Side-chain edits in a minibinder against a nuclear transport factor 2 family protein

The target was a nuclear transport factor 2 family protein from Azospirillum.

Target sequence: MTLPSPVLAYIDADGRNDGVALIDAFAPDAAVKDEGRTHVGQKAIGAWWRAAKAKYQHVIEPLESTEDGRTTRVLVNVTGQFPGTPARMVFAFRVEDSRIAGLEITP

Starting binder sequence: DVTLTETITFTVTIGDTIVSATVTTDGTAKVIDDDGNEVTVTVELEVEDGKLHVILFFEFIAGDKEVLAAVVPTLDENNEILKIGVAYDN

Modelled complex:
Amino acid sequence: MTLPSPVLAYIDADGRNDGVALIDAFAPDAAVKDEGRTHVGQKAIGAWWRAAKAKYQHVIEPLESTEDGRTTRVLVNVTGQFPGTPARMVFAFRVEDSRIAGLEITP
Amino acid sequence: DVTLTETITFTVTIGDTIVSATVTTDGTAKVIDDDGNEVTVTVELEVEDGKLHVILFFEFIAGDKEVLAAVVPTLDENNEILKIGVAYDN
Repeated sequence: MTLPSPVLAYIDADGRNDGVALIDAFAPDAAVKDEGRTHVGQKAIGAWWRAAKAKYQHVIEPLESTEDGRTTRVLVNVTGQFPGTPARMVFAFRVEDSRIAGLEITP
Repeated sequence: DVTLTETITFTVTIGDTIVSATVTTDGTAKVIDDDGNEVTVTVELEVEDGKLHVILFFEFIAGDKEVLAAVVPTLDENNEILKIGVAYDN
């Protein structure tokens, strides 16, 4: 499985609980859509990620990926403190200029 | 007992710092550290079917380092705390 370098940076930072590295993988005006909410900008994305870690204590494991234009869709096994764990989710990363410009997480 | 305003109070340890938080359904929060100093906090609060959903975001000094943290109390149907989740940068 080959992933774009900002997507690898995101996965690695998440696994190390490194919020600075995680935010740096995103473009300054990037957006994350998760749980029906959209978080715009690195500050909001950092807050989203930190709140999710607090709530779920989640661990992600990429399983497989496909690419469609600028979008890399990663099937992810997510383990955490929520009913139905582990769960398979799709992380759809849109990559521009070696940064994540968008991330959408769906079941 | 439910009223027009409901308040939850709890303590939580973030790194080596203990804080006491009081959060009100109107979206206000007061957070005091174990030295009695008020801690800057940002609150995200939502009430859904009488149940509170609360996220607290903190910036504070631990040792010589500034720490960004999030605190999420999980509440039951009576808005009583079941557990408190904490995350801060490593």

All structures and binding effects described here were computed rather than measured.

1. Predicted affinity following A70Q turned out far lower than that of the starting design. Ala70, on binder strand 6, had rested against Arg50 in a target helix, and with glutamine there the binder could not be placed reliably. The longer side chain probably lacked room between strand and helix.

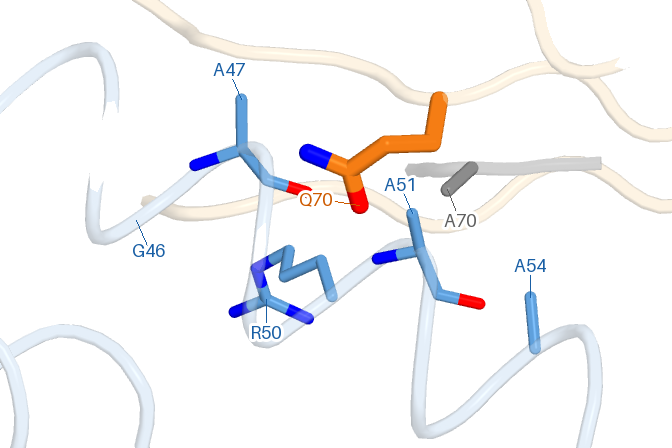
A70Q near target Ala47, Arg50 and Ala51, with the old side chain gray, the new one orange and target residues blue. Each close-up shows one of several predicted models, with close polar atoms joined by dashes; the text follows the consensus of the predictions, so the two can differ.

2. Our model suggested that G85R severely hindered recognition of the target. Gly85, on binder strand 7, had only grazed target Ala54, and the mutant had no dependable binding mode. Glycine lets a backbone approach its partner closely, so a sparse contact here need not have meant space for arginine.

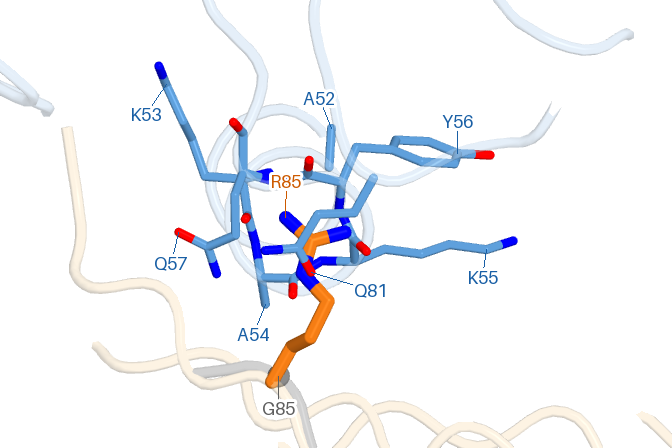
G85R laid onto the earlier design's pose, near target Ala54, Lys55 and Gln57.

3. According to the structural model, N90D left binding about the same. Asn90, the binder's last residue, had formed a hydrogen bond to the backbone of target Arg16, whereas aspartate made no lasting contact. A bond from a potentially mobile chain end was apparently worth little. The edit was not kept.

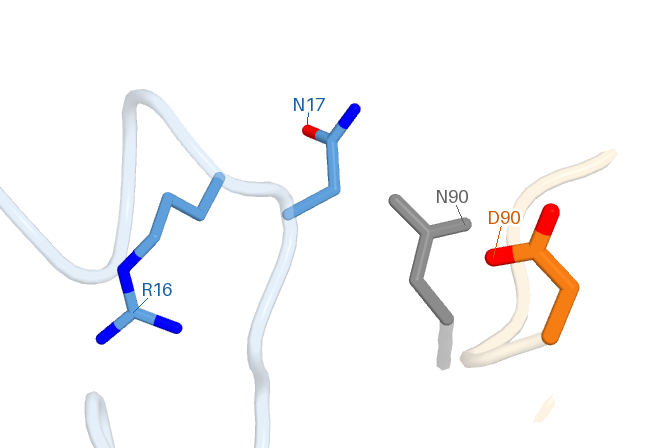
N90D beside target Arg16 and Asn17.

4. Computed affinity following K83S came out lower. Lys83, on binder strand 7, had been hydrogen-bonded to Gln81 in a target loop. Serine was probably too short to bridge that distance, although the mutant's placement was too uncertain to confirm this.

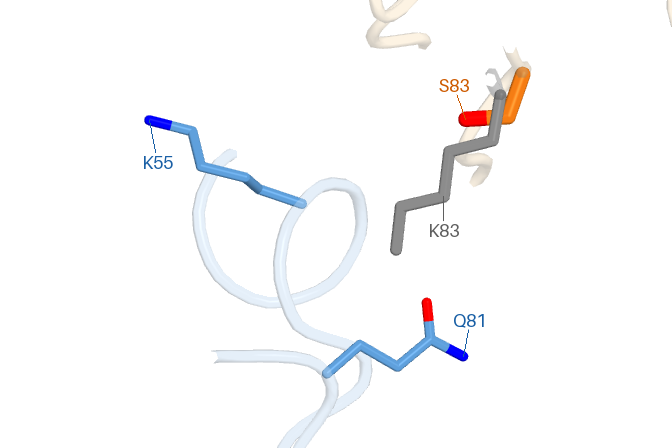
K83S with target Lys55 and Gln81.

5. Our model indicated that E44D had little effect on recognition. Glu44, on binder strand 4, had merely brushed target Arg37, and the shorter aspartate held no steady contact. In this design there seemed to be little to lose, and glutamate was retained.

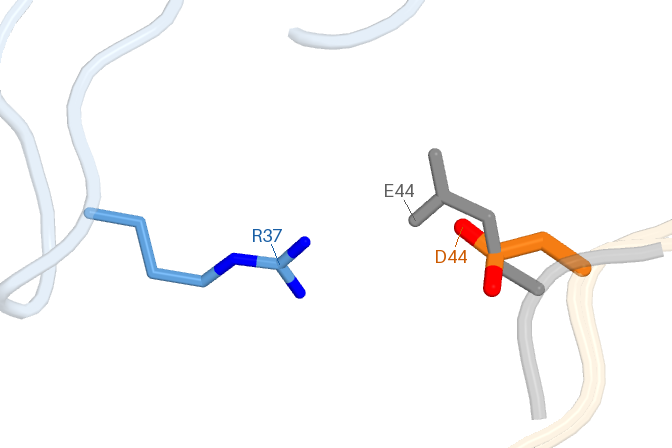
E44D near target Arg37.

6. In the structural model, A70Y and G85L together greatly decreased binding. Two small binder residues, lying against target Arg50 and near target Ala54 respectively, gave way to bulky ones, and no credible complex emerged. Crowding of the helix was the likely cause, though the pair did not reveal each edit's share.

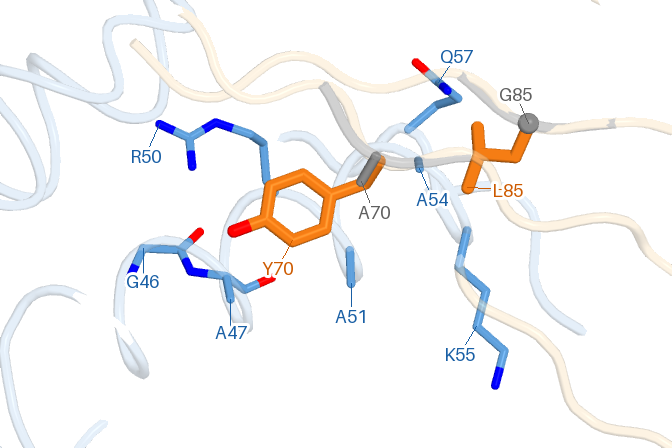
A70Y and G85L superimposed on the earlier design's pose, near target Arg50, Ala51 and Ala54.

7. Expected affinity following E46V and V86F was far lower. Binder Glu46, on strand 4, had formed a salt bridge with target Arg37, and binder Val86, on strand 7, a backbone hydrogen bond with target Gln57. The mutant's position was unresolved. Valine could not replace an ion pair, but the bulk of phenylalanine may also have mattered.

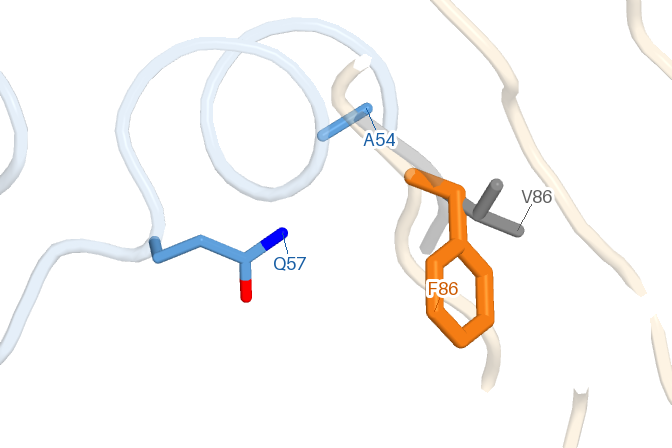
V86F beside target Ala54 and Gln57.

8. Our model suggested that F58L greatly enhanced recognition of the target. Neither phenylalanine nor leucine at this position on binder strand 5 touched the target consistently, so the contacts did not explain the gain. An effect on the binder's own packing was possible. This mutant replaced the start as the best design so far.

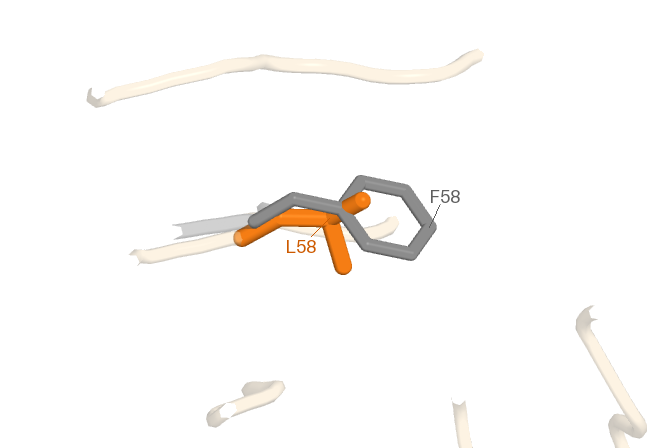
F58L, with no target residue close enough to be drawn.

9. According to the structural model, T42S with F57Y increased binding. Binder position 42, on strand 4, made no steady target contact before or after. On strand 5, Tyr57 lay against target Ala47 and Ala51 as phenylalanine had, keeping an aromatic ring over two small methyl groups. The contacts showed no clear cause, and neither edit could be credited alone. Both were carried forward with F58L.

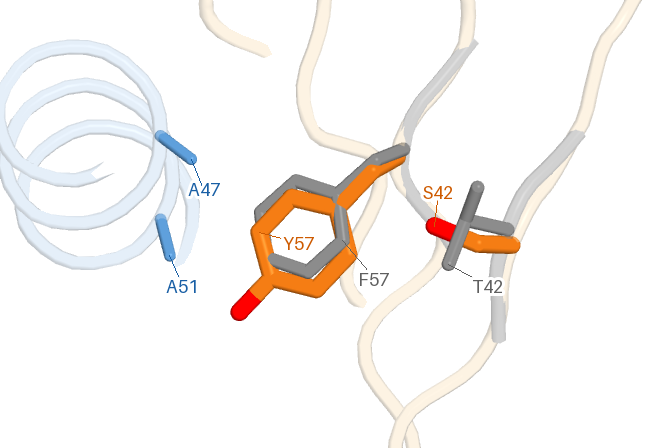
F57Y and T42S, shown with target Ala47 and Ala51.

10. Predicted affinity following E46Q was essentially unchanged. In the best design so far, binder Glu46 only skimmed target Arg37, whose salt bridge now came from binder Glu44. Neutral glutamine made no persistent contact, and the charge at position 46 appeared dispensable at this stage. The edit was not adopted.

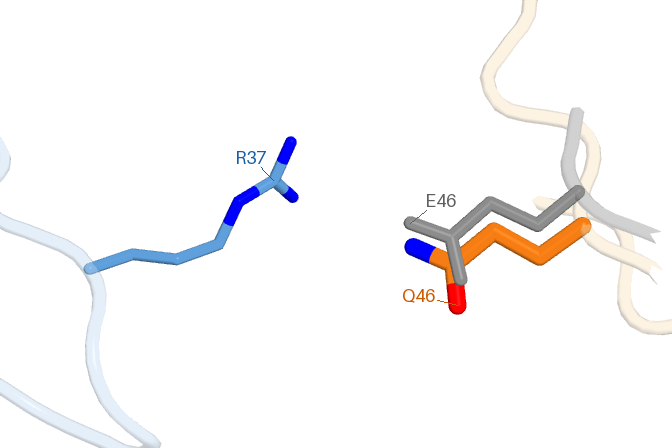
E46Q near target Arg37.

11. Our model indicated that A70Q, now made in the best design so far, strongly hindered recognition. Binder Ala70 had packed against target Arg50 and Ala51, and glutamine reached target Ala47 as well. However, binder Tyr57, Leu68 and Ala87 lost their respective contacts with target Ala51, Arg50 and Lys53. The larger residue seemed to act as a wedge, gaining contact at its neighbors' expense.

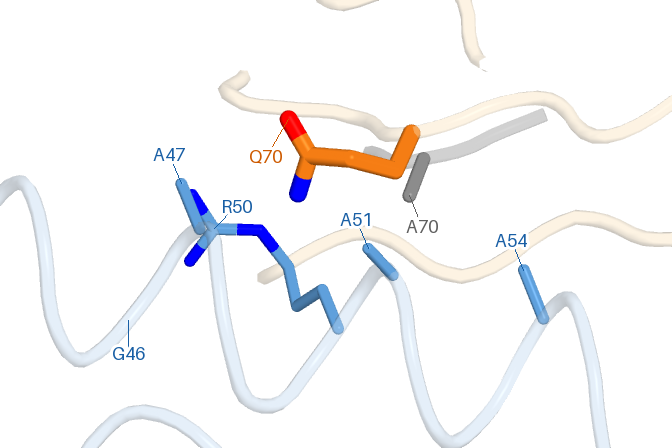
A70Q among target Ala47, Arg50, Ala51 and Ala54.

12. In the structural model, V86Y with A87D decreased binding. On binder strand 7, Val86 had lightly touched target Ala54 and Gln57, and Tyr86 formed backbone hydrogen bonds with both. Asp87 kept alanine's packing on target Arg50, Lys53 and Ala54 and added a salt bridge to that arginine, while it and binder Tyr88 gained hydrogen bonds to target Asn17. Yet binder Glu44 lost its salt bridge to target Arg37, and binder Leu68 and Ala70 came away from target Arg50 and Ala51 respectively. The new polar bonds, which must compete with water, apparently did not repay those losses.

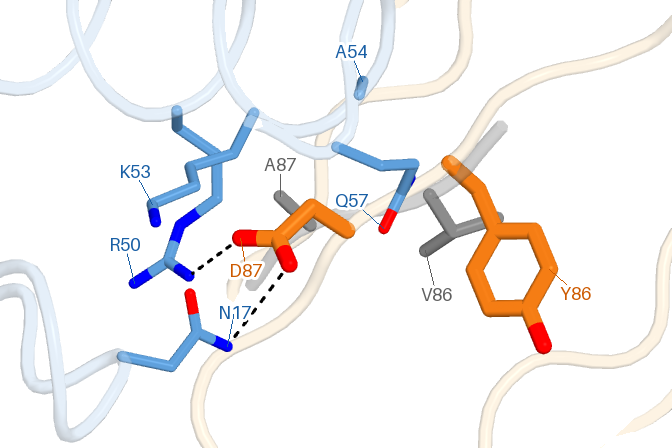
A87D and V86Y with target Asn17, Arg50, Lys53, Ala54 and Gln57.

13. Modelled affinity following E44M turned out lower. Binder Glu44 had been paired with target Arg37, and uncharged methionine found no stable partner. Losing the salt bridge was the likely cost. This also fitted the tolerance of E44D in the starting design, where that bridge was absent.

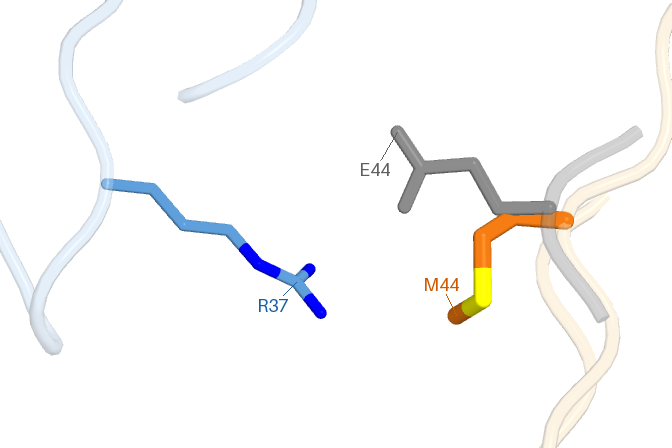
E44M beside target Arg37.

14. Our model suggested that A70M with A87D severely impaired recognition. Both binder alanines had sat against the target helix, sharing its Arg50, and the mutant could not be positioned with confidence. The result matched the other enlargements of position 70, although Asp87 may have contributed.

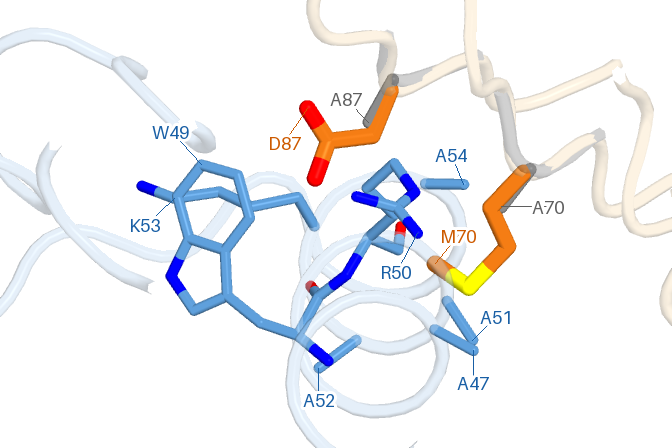
A87D and A70M laid onto the earlier design's pose, near target Arg50, Ala51, Lys53 and Ala54.

15. According to the structural model, Y57V sharply decreased binding. Binder Tyr57 had covered target Ala47 and Ala51, and valine gave no trustworthy arrangement of the two proteins. Since phenylalanine and tyrosine both reached this patch, valine was probably too short despite being hydrophobic.

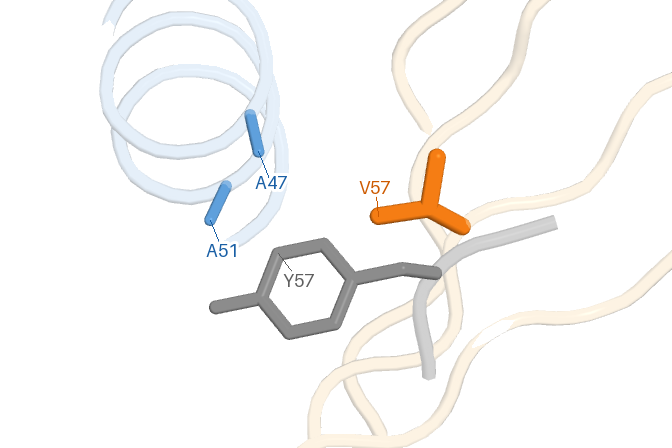
Y57V with target Ala47 and Ala51.

16. Predicted affinity following K51Y came out higher. Neither lysine nor tyrosine at this site on binder strand 5 held a steady target contact, but the interface shifted elsewhere. Binder Glu46 gained a salt bridge to target Lys55, binder Glu46 and Glu48 came near the like-charged target Glu35, and binder Ile55 left target Ala51. The benefit was presumably indirect, perhaps through the new ion pair. K51Y joined the best design so far.

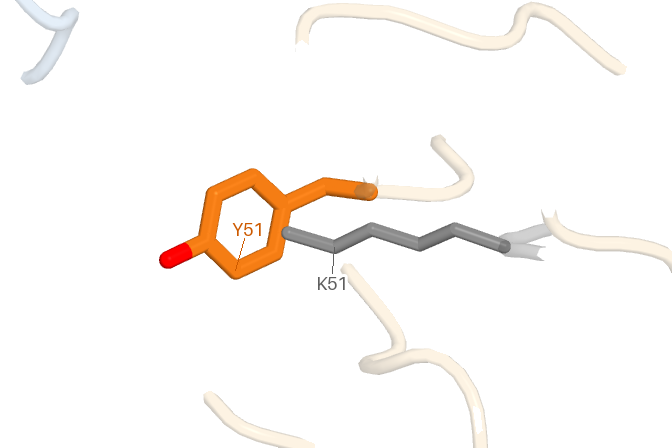
K51Y, with the old binder laid onto the new pose and no target residue near enough to be drawn.

17. Our model indicated that E48W hindered recognition. Glu48, on binder strand 4, had packed against target Tyr56 and hydrogen-bonded to it, despite lying near target Glu35. Tryptophan spread over target Tyr56, Phe82 and Pro83 but lacked that bond. Target Lys55 also lost its packing with binder His53 and its backbone hydrogen bond with binder Lys83. The added nonpolar contact apparently could not replace these interactions.

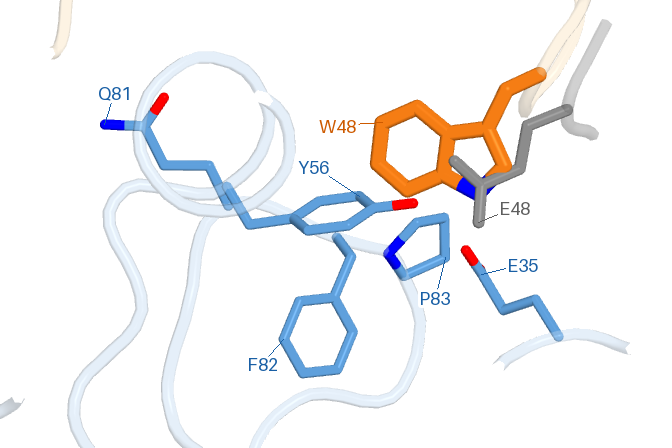
E48W near target Glu35, Tyr56, Phe82 and Pro83.

18. In the structural model, I55W greatly decreased binding. Ile55, on binder strand 5, had leaned on target Lys55, and tryptophan reached target Ala51 too. Binder Glu46 moved away from target Glu35, while binder Glu48 gained a salt bridge to target Lys55 but lost both its hydrogen bond and its packing with target Tyr56. The large ring may have displaced this edge of the interface.

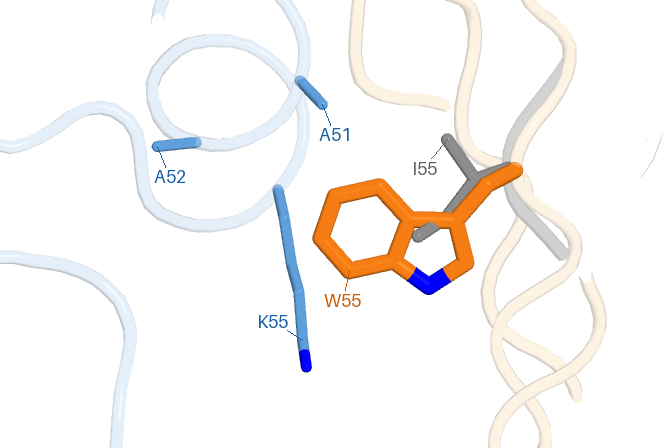
I55W beside target Ala51, Ala52 and Lys55.

The best design overall was mutant 16, which carried T42S, K51Y, F57Y and F58L. It was predicted to bind far better than the start, with a confidently modelled interface.

Final binder sequence: DVTLTETITFTVTIGDTIVSATVTTDGTAKVIDDDGNEVTVSVELEVEDGYLHVILYLEFIAGDKEVLAAVVPTLDENNEILKIGVAYDN

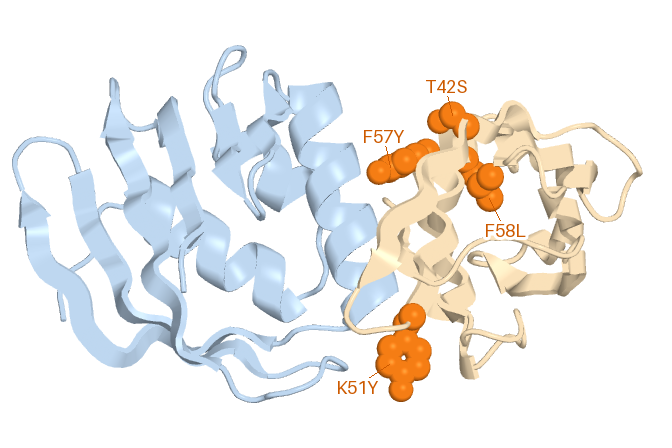
The whole final complex, with the target pale blue, the binder pale orange and side chains that differ from the start as orange spheres.

The predictions favored binder strands fitted closely against the target helix from Ala47 to Tyr56. On the binder, this meant an aromatic ring at 57 over target Ala47 and Ala51, small residues at 70 and 85, and probably alanine at 87. Binder Ile55, Leu68 and Val72 supplied medium-sized nonpolar packing. Leu58 and Tyr51 in the binder were also favored, although neither steadily touched the target.

Around this core, the predictions favored long polar binder side chains: Glu44 for target Arg37, Glu48 for target Tyr56, and Lys83 for target Gln81 and the Lys55 backbone. Binder Glu46 and Asp89 added salt bridges to target Lys55 and Arg50, whose value was not tested separately. The changes to avoid were added bulk at binder positions 55, 70 and 85, a short side chain at 57, and new contacts gained at the cost of neighboring ones.